Side-chain edits to a minibinder against a Secundilactobacillus HTH LytTR-type domain-containing protein

The surface covered by the binder spanned helices, strands and loops of the target, an HTH LytTR-type domain-containing protein from Secundilactobacillus, and presented several arginines among serines, tyrosines and glutamines. None of the binders was made or assayed, and all structures and binding effects were computed.

Target sequence: MNILFNIAQRFTEPMITINASEKTPDLVTLAVSIDRLVNQTTLIGYQQEQRIVVPLYRVIRFYTQSRVVMCETADGVYRMRERLYELRDRLSGVSFIAISSSEIVSKTAIESFSLTKQGSYQIHLITGDATYTSRRYMKNIREAFLK

Starting minibinder, 94 residues: QEEELPEIDSIEEVVDYLLDLAERFGFAIAEGDIEAAEAAGRQVRRAYRELERRAGEGQAIRAIKRFMREEGVEDPDFYLDNIRNALRFVAELQ

The binder met this surface mainly through helix 1, with further contacts from helix 4 and two loops. Each design was made by editing the baseline, the best binder up to that point, and was compared with it.

Editing D to Y at position 16 sent predicted binding far below the baseline. In helix 1, D16 had formed salt bridges with target R88 and R136, a backbone hydrogen bond to R136 and a hydrogen bond to Y137, while resting against S101. The variant could not be placed reliably on the target. A bulky, neutral ring was probably a poor substitute for a small carboxylate shared by two arginines.

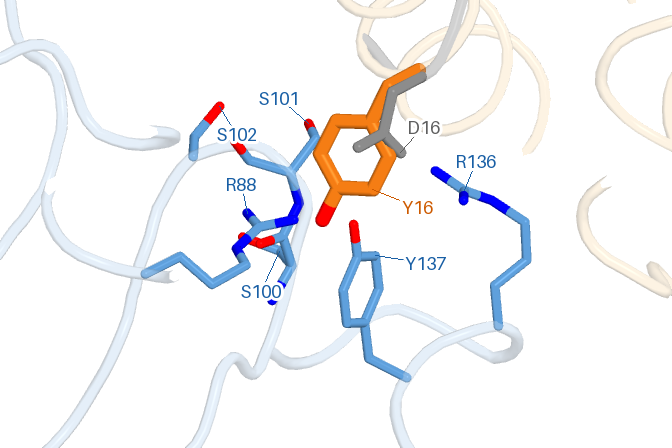
D to Y at binder position 16, with the old side chain gray, the new one orange, and target residues including R88, R136 and Y137 blue. Here and below, any dashes link polar atoms that lie close in one sampled model; the text counts only contacts that most of the models share.

In the design carrying E to A at position 23, predicted affinity decreased sharply. E23, further along helix 1, had lain against target S134 and R135 and hydrogen-bonded to the R135 backbone. No dependable complex emerged with alanine, whose methyl group presumably lacked both the reach and the acceptor oxygen for this site.

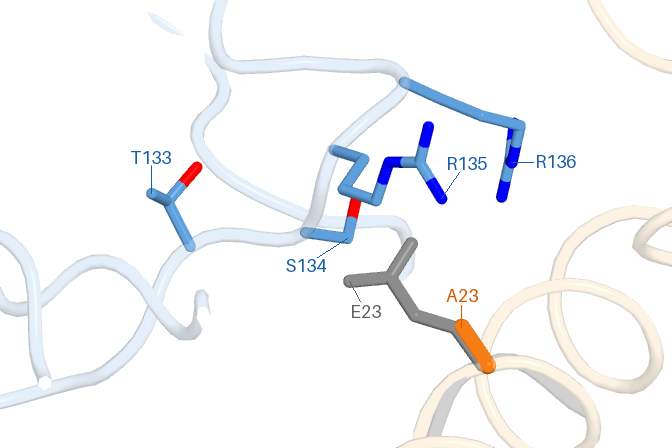
E to A at binder position 23, beside target S134, R135 and R136.

When F to G at position 78 was introduced, modelled binding held steady. F78 in helix 4 had only grazed target R135, and glycine made no lasting contact, suggesting that the ring contributed little in this setting. Elsewhere, binder D16 gained contact with target Y85, and binder E7 lost contact with target R83. The edit was not kept.

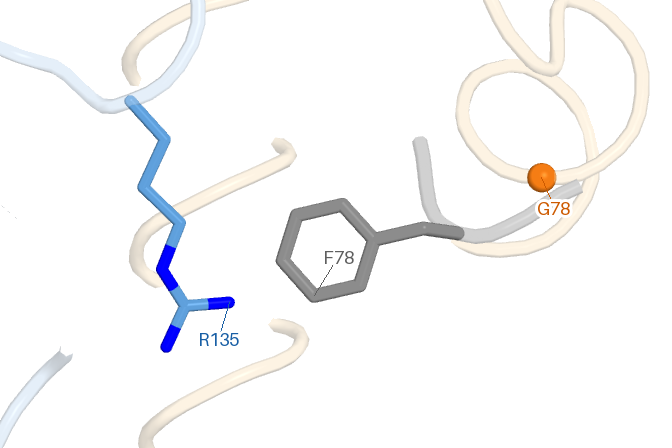
F to G at binder position 78, near target R135.

The predicted effect of D to L at position 20 was to weaken binding. D20 in helix 1 had hydrogen-bonded to target S101, at both side chain and backbone, and to S134, and had formed a salt bridge with R136. Leucine has a similar branched shape but no polar side-chain atoms, which probably explained why the variant's position on the target became uncertain.

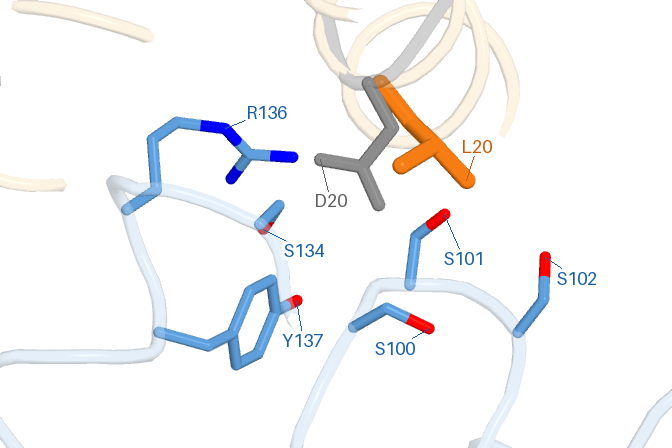
D to L at binder position 20, among target S101, S134 and R136.

Editing F to N at position 27 raised predicted binding, and this design became the baseline. The phenylalanine in helix 1 had leaned on target R135, whereas asparagine hydrogen-bonded to that arginine and touched target Q118. Binder E23 also gained a salt bridge with target R135. A small amide appeared to suit this polar patch better than an aromatic ring.

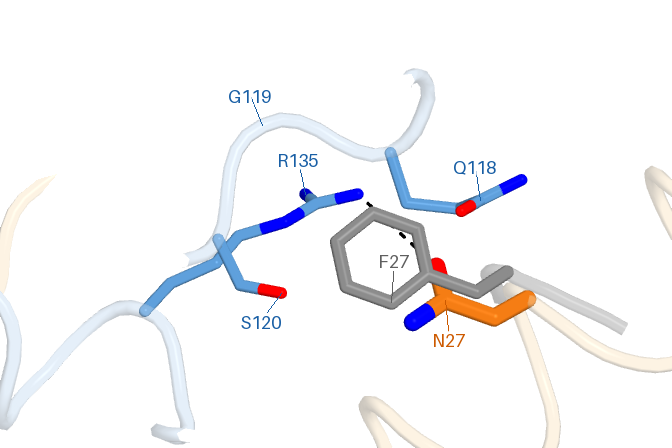
F to N at binder position 27, near target Q118 and R135.

In the design combining E to N at position 7, E to M at position 13 and N to Q at position 27, computed affinity decreased. N7, in the N-terminal loop, still touched target R83. M13 in helix 1 stayed against target Y85 but lost the glutamate's salt bridge to R83. Q27 kept contact with target Q118 without hydrogen-bonding to R135, and the bridge from binder E23 to that arginine disappeared. The lost polar contacts were a plausible cause, although no single edit could be blamed.

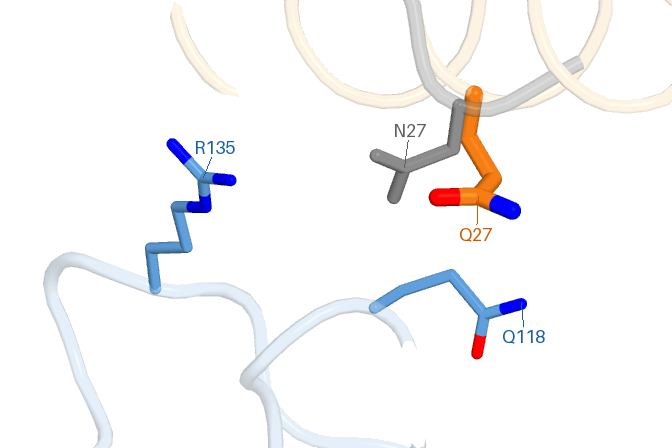
N to Q at binder position 27, with target Q118 and R135.

When E to N at position 3 was introduced, predicted binding was essentially unchanged. Neither residue at this loop position held a persistent contact with the target, so the charge seemed dispensable. The baseline stayed as it was.

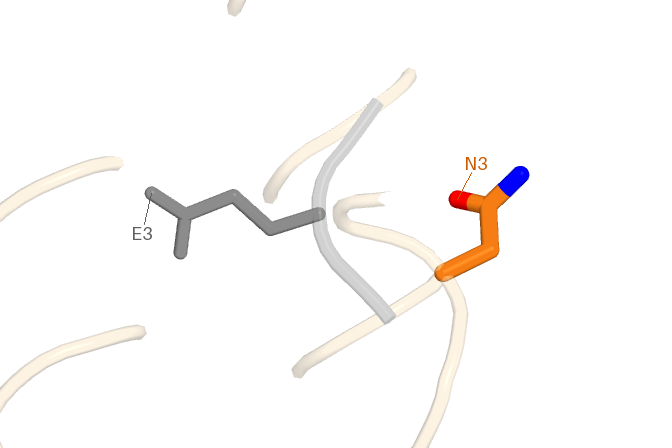
E to N at binder position 3, with no target residue near enough to draw.

The joint effect of E to F at position 4, D to V at position 20 and V to P at position 73 was to weaken predicted binding greatly. In the binder's loops, E4 had brushed target S66 and R67, and V73 had rested on target R136. The variant had no trustworthy bound arrangement. Loss of the D20 polar network was a likely contributor, given the earlier leucine result, but the loop edits may have added to the damage.

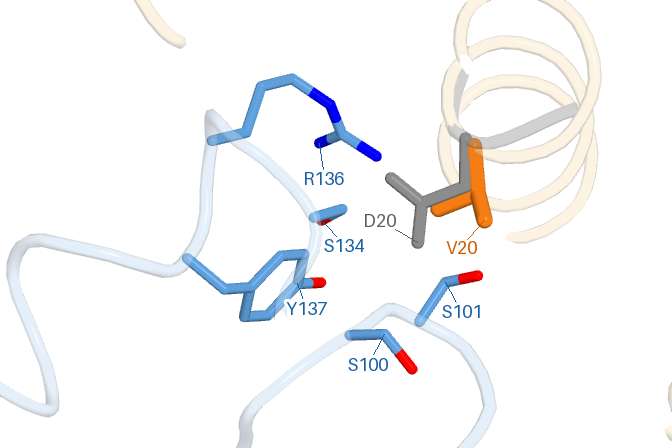
D to V at binder position 20, near target S101, S134 and R136.

Editing E to Q at position 31, G to A at position 41 and F to L at position 89 left modelled binding level with the baseline. In helix 1, the hydrogen bond from E31 to target Q118 gave way to a glancing contact, with no apparent net cost. Positions 41 in helix 2 and 89 in helix 4 did not engage the target before or after. None of these edits was retained.

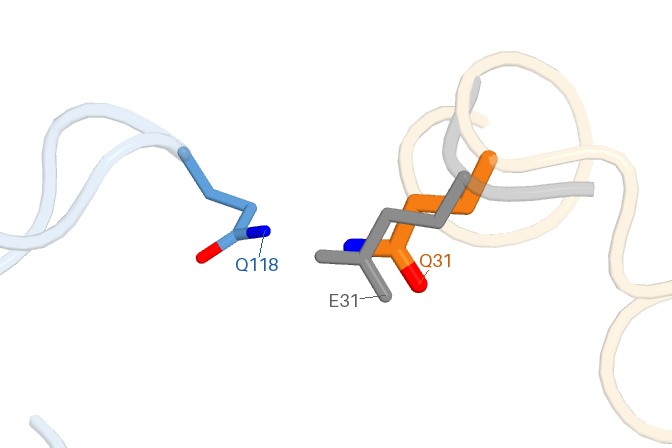
E to Q at binder position 31, beside target Q118.

In the design with N to F at position 27, G to A at position 41 and F to Y at position 78, predicted affinity fell. The restored F27 lay against target Q118 and R135, but the hydrogen bond to R135 was lost, as was that arginine's salt bridge with binder E23. Binder F78 had rested against target R135 in this baseline, whereas Y78 only skimmed it, and A41 remained out of contact. The decline agreed with the earlier preference for asparagine, although the other edits could have contributed.

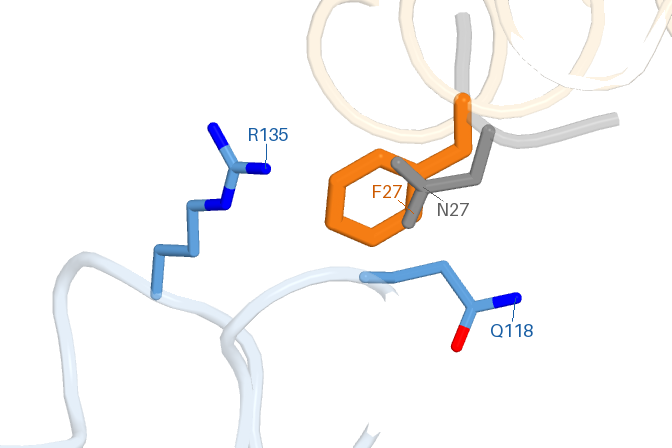
N to F at binder position 27, with target Q118 and R135.

When E to D at position 7, E to I at position 13 and F to D at position 67 were introduced, computed binding declined steeply. Binder E7 and E13 had both engaged target R83, while F67 in helix 3 had made marginal contact with target R136. No reliable complex remained to inspect. Removing the salt bridge from position 13 may have mattered, and replacing a large hydrophobic residue with aspartate may have disturbed the binder's own fold.

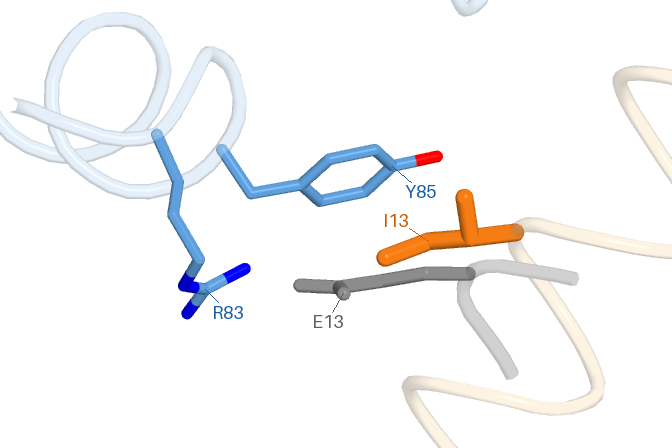
E to I at binder position 13, near target R83 and Y85.

The predicted effect of I to E at position 34 was to strengthen binding, and E34 joined N27 in the baseline. Neither side chain at this helix 2 position made sustained contact with the target. Target R135 even lost its salt bridge with binder E23 and its hydrogen bond with binder N27. The contacts therefore did not explain the gain, and they cautioned against treating those two bonds as essential.

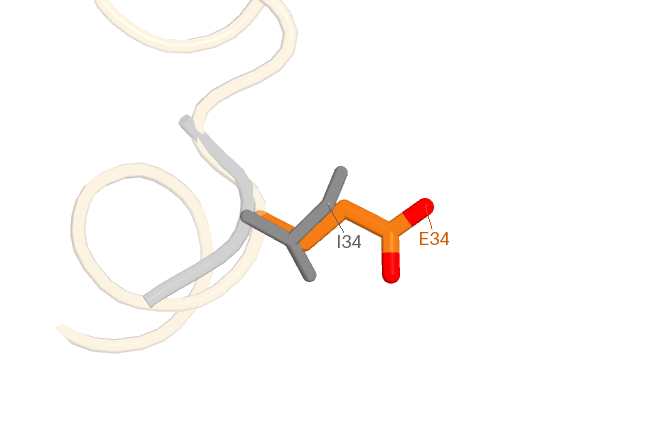
I to E at binder position 34, with no target residue near enough to draw.

Editing E to A at position 13, E to N at position 23 and E to R at position 31 brought predicted binding far down. These helix 1 glutamates had contacted target R83 and Y85, S134 and R135, and Q118, respectively, and the variant could not be positioned with confidence. Removing three acids and adding an arginine probably suited the positively charged surface poorly, although the individual effects were not separated.

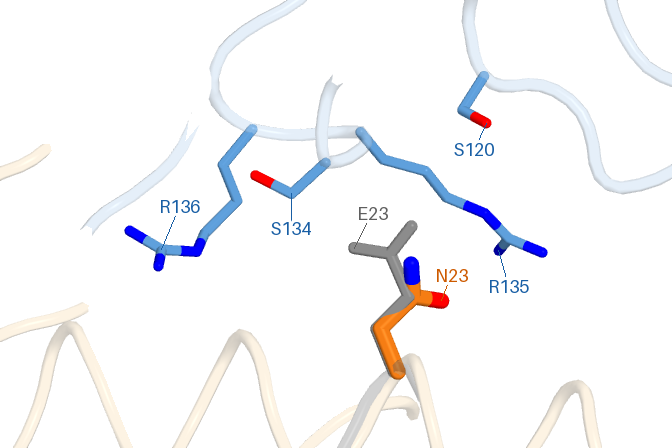
E to N at binder position 23, beside target S134, R135 and R136.

In the design carrying E to L at position 7, I to F at position 8 and E to R at position 35, modelled affinity increased, and all three edits entered the baseline. Binder E7 had by then formed a salt bridge with target R67, whereas L7 lay against both R67 and R83. Its loop neighbour F8 lightly touched target R83, where I8 had made no lasting contact. Position 35 in helix 2 stayed off the interface, and binder E13 lost its salt bridge to target R83. Nonpolar packing along the arginine side chains may have outweighed the lost charge pairs, but the credit belonged to the set.

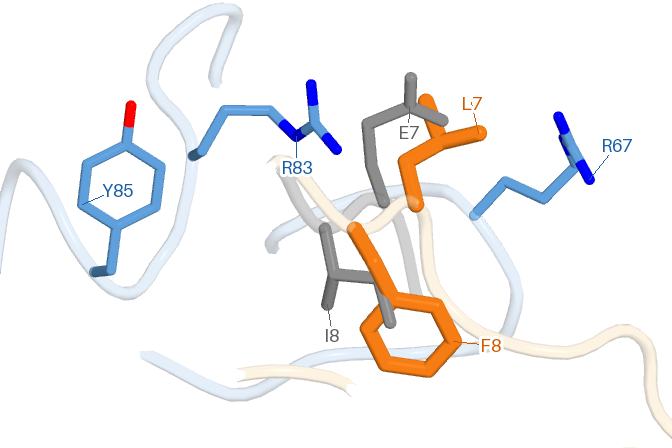
E to L at binder position 7 and I to F at position 8, near target R67, R83 and Y85.

When A to R at position 39 was introduced, predicted binding held steady, and the edit was set aside. Neither residue engaged the target from this helix 2 site, which probably explained why the added bulk and charge were tolerated.

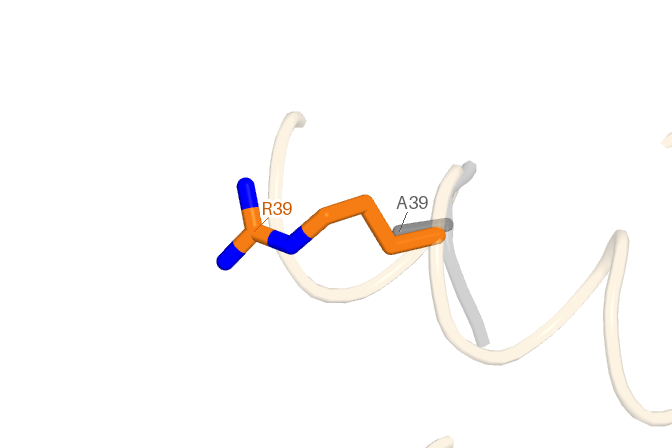
A to R at binder position 39, with no target residue near enough to draw.

The computed effect of D to I at position 16 was to weaken binding severely. Isoleucine could not reproduce the aspartate's salt bridges to target R88 and R136 or its hydrogen bond to Y137, and no credible bound orientation was found. Aromatic and aliphatic replacements had thus fared alike, pointing to the missing carboxylate as the common cause.

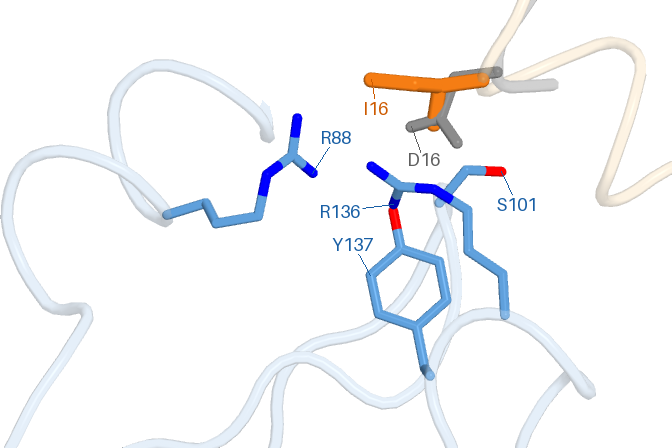
D to I at binder position 16, among target R88, S101, R136 and Y137.

The best design overall carried L7, F8, N27, E34 and R35. Its interface was modelled with confidence, and it was predicted to bind far better than the starting design.

Final sequence: QEEELPLFDSIEEVVDYLLDLAERFGNAIAEGDERAAEAAGRQVRRAYRELERRAGEGQAIRAIKRFMREEGVEDPDFYLDNIRNALRFVAELQ

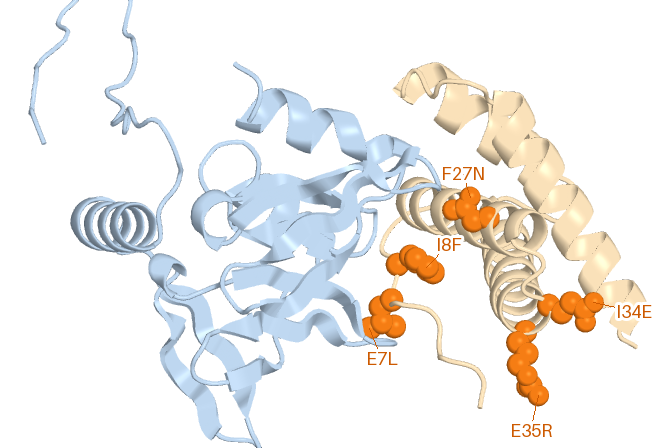
The final complex, with the target pale blue, the binder pale orange and side chains that differ from the start as orange spheres.

Taken together, the predictions favored an acidic face on binder helix 1: D16 pairing with target R88 and R136, D20 bonding to target S101, S134 and R136, and E23 reaching the backbone of target R135. Around these, binder L19, V73 and Y79 supplied packing against target R136, binder F78 against target R135, and binder E13 against target Y85. Asparagine was the preferred residue at position 27, beside target Q118. Hydrophobic residues at positions 7 and 8, near target R67 and R83, were favored as a set with binder R35, and E34 helped for reasons the contacts did not reveal. The predictions argued most strongly against giving up the carboxylates at positions 16, 20 and 23, since every design that replaced one fared worse and lost a well-defined placement on the target.